The target is a VOC family protein from Sphingomonadales, or possibly one domain of it: MVKTPDQIAYFVPDIREAAAQHAATFGSGPFYVAEHIRFSSCLYRGQPSDWDHSSSFGQWGDVMIEFMQQNKPGPSSLHDVFPEGSNRYGVHHMAYIIDDAPSHAAELAGKGIETILHGVLTNGIEVIHVDTRARYGHLIELCTRSKALSEVYDFIREQSVGWGGSDPVRTIEL

The starting minibinder is: DDADDVDLDDNGDISVFLMKLQAKAQENADSSPDVKKKLKKIARKLLRRLKRDGAGNPHAPRYKENLERILKVLSQ

This is the structural model for those sequences.
């Protein structure tokens, strides 16, 4: 991958509070909260998972910011970076929109960078987390380019254009 | 009125349309009755399409619930 990240994602205690604070401090947003991200297929370390998380998304200059919280206890790619019960928070992943994320993840696996998560959302968006923690302290999310994914990213960016700061935390369903 | 153009067999198409409609509804919760009436008409049309033709889509109940919430926002 020879490009800058499309998204930076953080694990936080409260995705609405983090969004409001980031908007007030840095002028990012507006932020859109999606509760209970829904998967049609979710494999955690190769096994079916009922991973249940919520996110908020907002534009910060040229990058999308995602804040994440986990809704159910248990193993996940989120807790691989931030062990459950540790009270640790911070950068979880940087995301890259690419053609054919599974093929790229397979190439990285051949180089010793293992896949942690392979999810397909109910709207068809495909995301893969690969384990780069040993070198960089966070994961990489590979997102397969699709019309739905591009429209979500474009929507978040377009909402930031000319926005004056009002109503900084909103809701969507994905 | 783009509600007729939504492909009920394409969950990406439905999801994006609903996301955008929900955002417009929130932005216009305090707008004039004419603006809200136009948005309600779009939401009701998609809701009717899902009731008639959505039985083959396992996510249709969730889309209908989303549309009902959108209509509630526009009716306040």
């Amino acid at each position: 991958m020879v490009k800058t990240p499309d998204q930076i994602a953080y694990f936080v205690p409260d995705i609405r509070e983090a969004a409001a604070q980031h908007a007030a401090t840095f002028g990012s947003g507006p932020f859109y909260v999606a509760e209970h991200i829904r998967f049609s297929s979710c494999l955690y370390r190769g096994q079916p998972s009922d991973w249940d998380h919520s996110s908020s998304f907002g534009q910060w200059g040229d990058v999308m910011i995602e804040f994440m919280q986990q809704n159910k206890p248990g193993p996940s790619s989120l807790h691989d970076v931030f062990p459950e019960g540790s009270n640790r928070y911070g950068v979880h992943h940087m995301a890259y929109i690419i053609d054919d994320a599974p093929s790229h993840a397979a190439e990285l696996a051949g180089k010793g960078i293992e896949t942690i998560l392979h999810g397909v959302l109910t709207n068809g968006i495909e995301v893969i987390h690969v384990d780069t923690r040993a070198r960089y302290g966070h994961l990489i999310e590979l997102c397969t380019r699709s019309k739905a994914l591009s429209e979500v990213y474009d929507f978040i960016r377009e909402q930031s254009v000319g926005w004056g700061g009002s109503d900084p935390v909103r809701t969507i369903e994905l | 009125d783009d509600a007729d153009d939504v492909d009920l067999d394409d969950n990406g198409d439905i999801s994006v349309f609903l996301m955008k409609l929900q955002a417009k509804a929130q932005e216009n919760a305090d707008s004039s009755p004419d603006v809200k009436k136009k948005l309600k008409k779009i939401a009701r049309k998609l809701l009717r399409r899902l009731k008639r033709d959505g039985a083959g889509n396992p996510h249709a109940p969730r889309y209908k619930e989303n549309l009902e919430r959108i209509l509630k926002v526009l009716s306040q």

All structures and binding effects here are predicted rather than measured, and they may be mistaken.

What happens with asparagine in place of the binder's Gln22 and glutamate in place of its Arg62? Gln22 rests on the target's Ile172 and hydrogen-bonds to the Glu173 backbone. Arg62 lies against the target's like-charged Arg38 and bonds to Thr122 and the Leu174 backbone.

Predicted affinity falls sharply, and the starting design remains the parent sequence. Glu62 forms a salt bridge with Arg38, and the binder's Asp13 forms one with the target's Lys147, but Asn22 merely leans on Glu173. The new charge pairs apparently cannot make up for the lost hydrogen bonds.

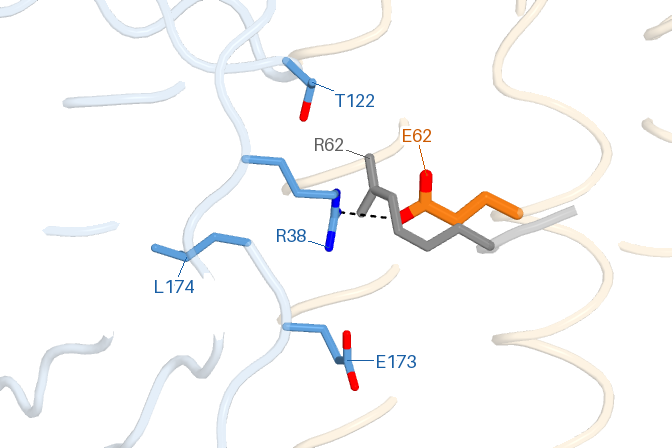
Glutamate in place of Arg62 near Arg38, Thr122, Glu173 and Leu174, with the old side chain gray, the new one orange and target residues blue. Only one of the repeated predictions is pictured each time, with dashes for its possible hydrogen bonds; the text follows the consensus of the predictions, so the two can differ.

How does the binder fare with glutamate in place of Gln22 and isoleucine in place of Asn66? Both original residues touch the target's Glu173, Gln22 through its backbone bond and Asn66 by packing.

This step is expected to hurt and is dropped. Ile66 still meets Glu173 and the binder's Arg62 gains a salt bridge to it, but Glu22 hardly reaches it. Glutamate lacks glutamine's hydrogen-bond donor and may be repelled by this acidic neighbor.

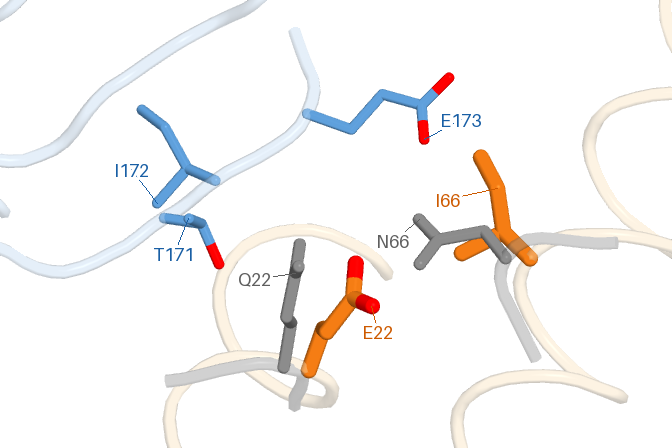
Glutamate in place of Gln22 and isoleucine in place of Asn66, beside the target's Thr171, Ile172 and Glu173.

What about tyrosine in place of Val16, threonine in place of both Gln26 and Arg62, and lysine in place of Asn66? Val16 sits against the target's Ala148 and Glu151, and Gln26 bonds to its Thr171 backbone. Arg62 and Asn66 adjoin its Leu174 and Glu173, respectively.

The combination is predicted to be very harmful and is discarded. No reliable bound arrangement emerges, so contacts cannot identify the cause.

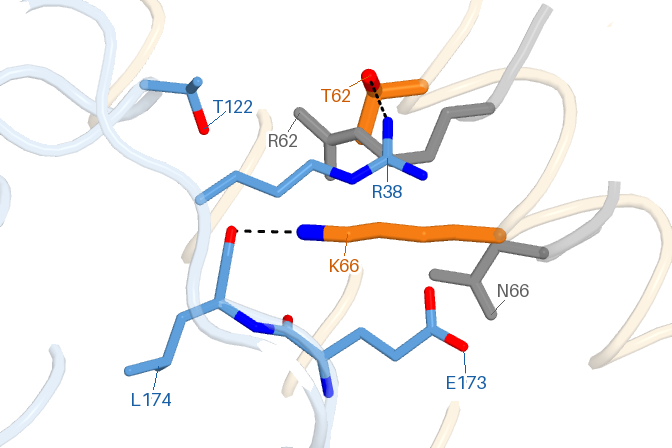
Threonine in place of Arg62 and lysine in place of Asn66, with the target's Arg38, Thr122, Glu173 and Leu174.

What comes of glutamine in place of Met19, phenylalanine in place of Ala23, and asparagine in place of both Arg62 and Arg69? Met19 nestles among the target's Val152, Phe155 and Ile172, and Ala23 also touches Phe155. Arg62 bonds to the target's Thr122, while Arg69 pairs with its Glu173.

Predicted affinity is far lower, so the parent sequence stands. The binder's placement becomes uncertain. A polar amide may suit the greasy patch poorly, though any of these replacements could contribute.

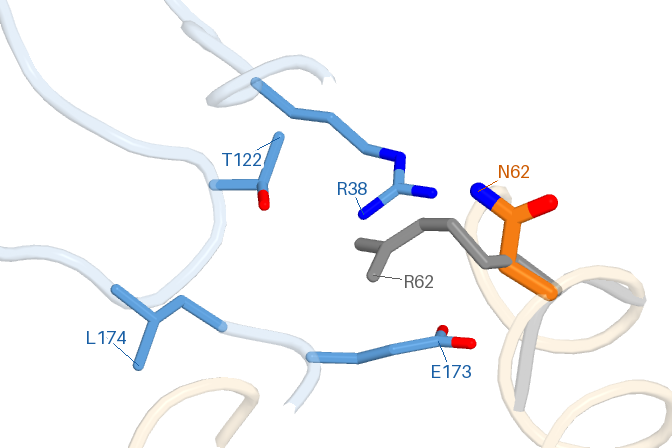
Asparagine in place of Arg62, overlaid on the parent's pose near the target's Arg38, Thr122, Glu173 and Leu174.

What is the effect of aspartate in place of Asn11 and arginine in place of Asn66? Asn11 only grazes the target's Thr122 and Asn123, while Asn66 rests on its Glu173.

The step is predicted to be harmless, but brings no gain and is not kept. Asp11 stays peripheral, and Arg66 adds a salt bridge and a backbone bond to Glu173. The binder's Gln22 shifts its bond to that residue's side chain and leaves Ile172, while Arg62 loses its bond to Thr122. Gains and losses may cancel.

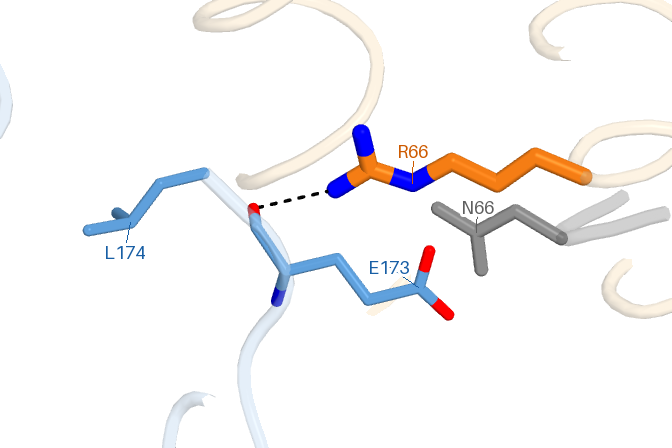
Arginine in place of Asn66, next to the target's Glu173 and Leu174.

How about glutamate in place of Arg44 and threonine in place of Asn66? Arg44, in the binder's second helix, has no lasting target contact, and Asn66 touches the target's Glu173 without a hydrogen bond.

Predicted affinity rises, and both replacements enter the parent sequence. Thr66 hydrogen-bonds to Glu173, as does the side chain of the binder's Gln22, which gives up Ile172. The binder's Ser15 settles against the target's Asn123. A hydroxyl is a good partner for a carboxylate, so threonine is a plausible contributor, although Glu44 could act indirectly despite staying off the interface.

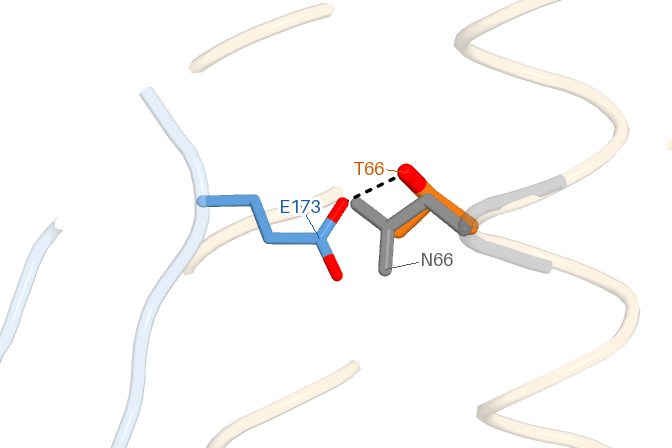
Threonine in place of Asn66, beside the target's Glu173.

What follows from glutamine in place of Lys37 and methionine in place of Arg62? Lys37 is away from the interface, whereas Arg62 contacts the target's Arg38, Thr122 and Leu174.

Predicted affinity is about the same, and neither replacement is retained. Met62 lies along Arg38 without arginine's hydrogen bonds, and the binder's Asn11 packs against the target's Asn123. A long, neutral side chain may offset the missing bonds by removing charge repulsion.

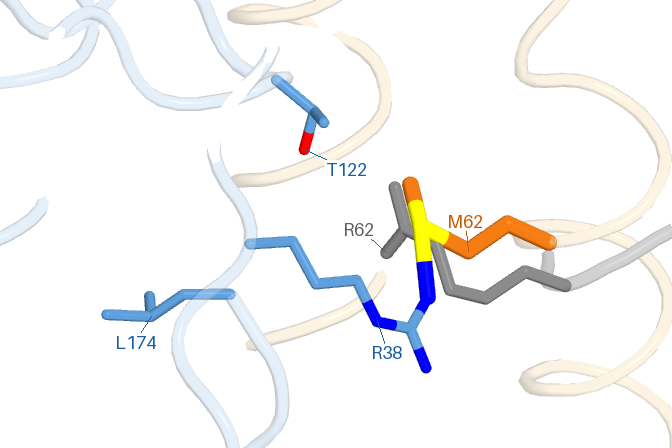
Methionine in place of Arg62, with the target's Arg38, Thr122 and Leu174.

What if the binder has histidine in place of Arg62 and proline in place of Arg69? The former arginine bonds to the target's Thr122 and Leu174, and the latter makes the salt bridge to its Glu173.

This is predicted to weaken binding greatly and is set aside. His62 keeps only the packing against Arg38, and Pro69 has no stable partner. The binder's Thr66 and Gln22 also lose their bonds to the Glu173 side chain. Proline probably does double damage, removing a charge and distorting the third helix.

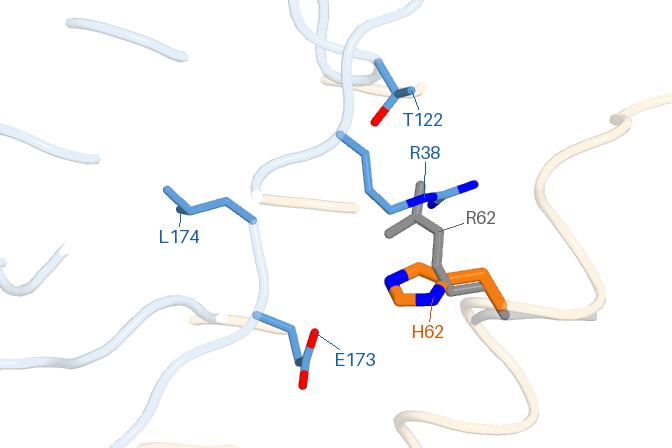
Histidine in place of Arg62, among the target's Arg38, Thr122, Glu173 and Leu174.

What results from aspartate in place of Asn11, serine in place of Pro33, lysine in place of Arg52 and glutamine in place of Thr66? Asn11 brushes the target's Thr122 and Asn123, and Thr66 bonds to its Glu173. The others lie outside the interface.

The step is predicted to be neutral, leaving the parent sequence as it is. Gln66 touches Glu173 without bonding, and the binder's Gln22 and Gln26 lose their bonds to the target's backbone. The contacts do not explain why this costs so little.

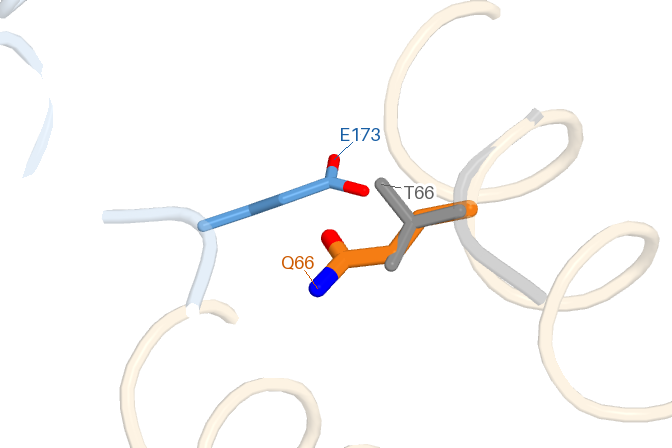
Glutamine in place of Thr66, next to the target's Glu173.

What happens with leucine in place of Asp13, aspartate in place of Lys20, glutamate in place of Gln26 and tyrosine in place of Arg62? On the target, Asp13 skims Lys147, Lys20 forms a salt bridge with Glu151, Gln26 bonds to Thr171, and Arg62 lies against Arg38.

These replacements are expected to hurt badly and go no further. No dependable complex is modelled. Aspartate facing Glu151 could turn attraction into repulsion, but its share cannot be separated out.

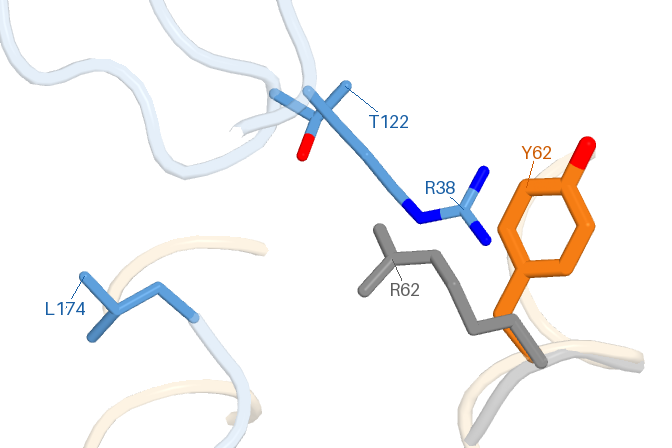
Tyrosine in place of Arg62, superimposed on the parent's pose with the target's Arg38, Thr122 and Leu174.

How does the first helix respond to alanine in place of Gly12, isoleucine in place of Met19, histidine in place of Lys20 and tyrosine in place of Gln26? Gly12 lightly touches the target's Asn123 and Ala148, and Met19 covers its hydrophobic patch. Lys20 and Gln26 hold its Glu151 and Thr171.

Predicted affinity falls steeply, and the variant is rejected. Its position on the target is unresolved. Branched isoleucine may fit less well than flexible methionine, and histidine is a poor substitute for lysine's charge.

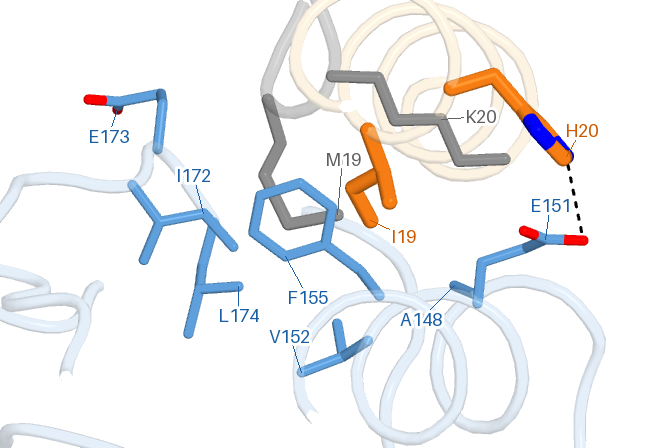
Isoleucine in place of Met19 and histidine in place of Lys20, facing target residues that include Glu151, Val152, Phe155 and Ile172.

What about alanine in place of Glu27, glutamine in place of Ile42, tyrosine in place of His59 and glycine in place of Glu65? Only His59 has a steady contact, against the target's Thr122.

The step is predicted to be helpful, and all four replacements join the parent sequence. Tyr59 also rests on Thr122, while the others remain off the interface. The larger ring may cover the threonine better, but the contacts do not single out a cause.

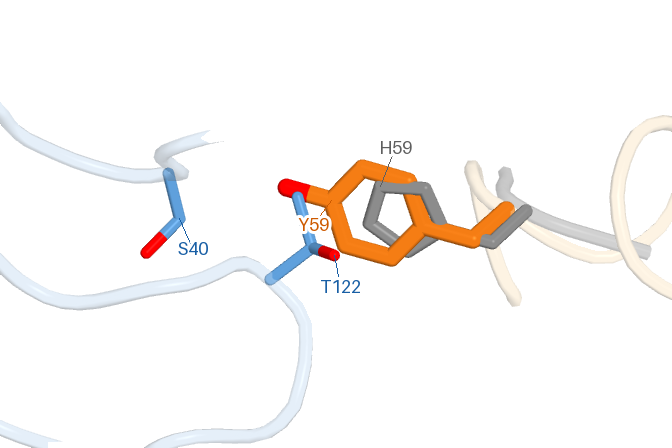
Tyrosine in place of His59, near the target's Ser40 and Thr122.

What comes of leucine in place of Ala23 and proline in place of Arg69? Ala23 sits against the target's Phe155, and Arg69 pairs with its Glu173.

The pair is predicted to weaken binding severely and is not adopted. There is no trustworthy bound structure to inspect. Leucine may crowd Phe155, though proline, present in an earlier large loss too, could be enough to explain it.

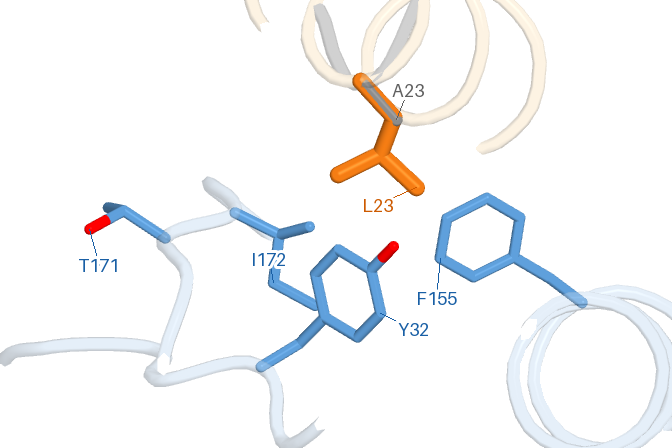
Leucine in place of Ala23, laid onto the parent's pose with the target's Tyr32, Phe155, Thr171 and Ile172.

What is the effect of asparagine in place of Thr66 and histidine in place of Arg69? Both current residues engage the target's Glu173, by hydrogen bond and salt bridge respectively.

Predicted affinity is lower, so the parent sequence is kept. Asn66 only packs, His69 makes no lasting contact, and the binder's Gln22 loses its bond to the Glu173 side chain. That carboxylate is stripped of its partners, which likely outweighs a new bond from the binder's Gln26 to the target's Thr171.

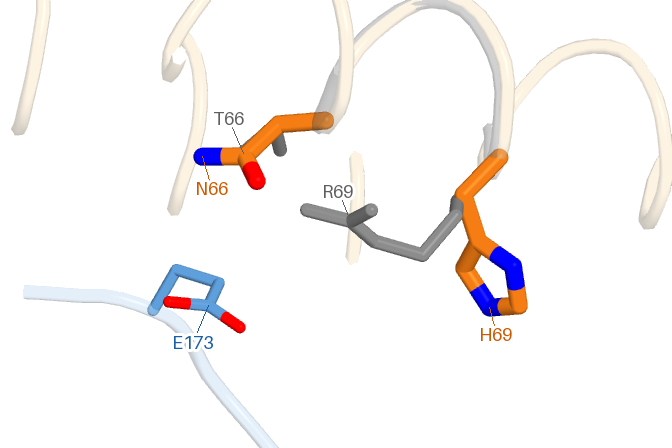
Asparagine in place of Thr66 and histidine in place of Arg69, around the target's Glu173.

How does the binder fare with histidine in place of Gln22 and phenylalanine in place of Tyr59? Gln22 bonds to both backbone and side chain of the target's Glu173, and Tyr59 rests on its Thr122.

This is predicted to be very harmful and is not carried forward. Phe59 keeps the Thr122 contact, but His22 lies against Thr171 and Glu173 without hydrogen bonds. The binder's Ser15 also loses its bond to the target's Asn123. Losing glutamine's amide is the likelier cause, though the missing tyrosine hydroxyl may matter too.

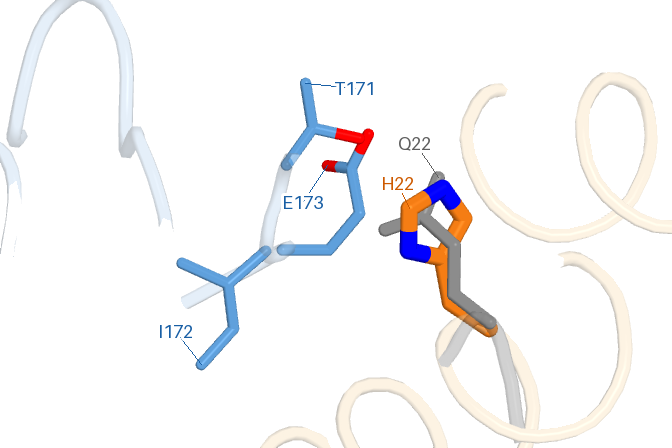
Histidine in place of Gln22, beside the target's Thr171, Ile172 and Glu173.

The best design overall, with higher predicted affinity than the start, carries Ala27, Gln42, Glu44, Tyr59, Gly65 and Thr66: DDADDVDLDDNGDISVFLMKLQAKAQANADSSPDVKKKLKKQAEKLLRRLKRDGAGNPYAPRYKGTLERILKVLSQ

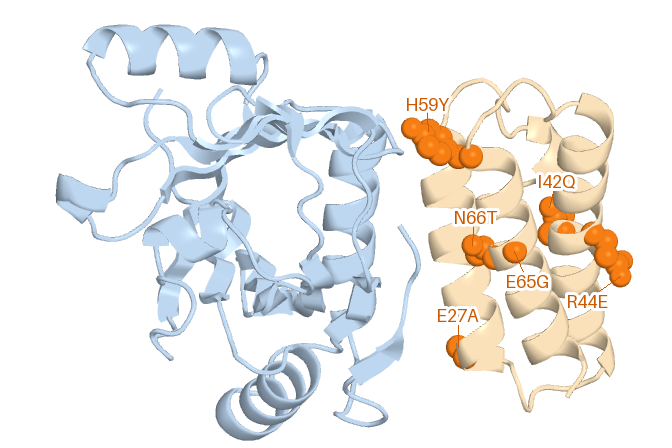
The final complex, with the target pale blue, the binder pale orange and side chains that differ from the start as orange spheres.

What, then, does this target want from a binder? The predictions favor a first helix with Met19 on the target's Val152, Phe155 and Ile172, flanked by compact Val16 and Ala23, and with Lys20 opposite its Glu151. The binder's Gly12 and Ser15 bond to the target's Asn123, and Gln26 to its Thr171 backbone.

They also favor surrounding the target's Glu173 with hydrogen-bond donors and positive charge, supplied by the binder's Gln22, Thr66 and Arg69. Binder position 66 is fairly tolerant, while position 62 does best with a long, flexible arginine or methionine beside the target's Arg38. Tyr59 supplies a ring against the target's Thr122.

Every variant that replaces the binder's Gln22 or Arg69, or alters positions 16, 19, 20, 23 or 26, has lower predicted affinity. Those replacements all come in combinations, so individual blame is uncertain, but the predictions argue against disturbing these positions, putting proline in the third helix, or assuming that an extra salt bridge will help.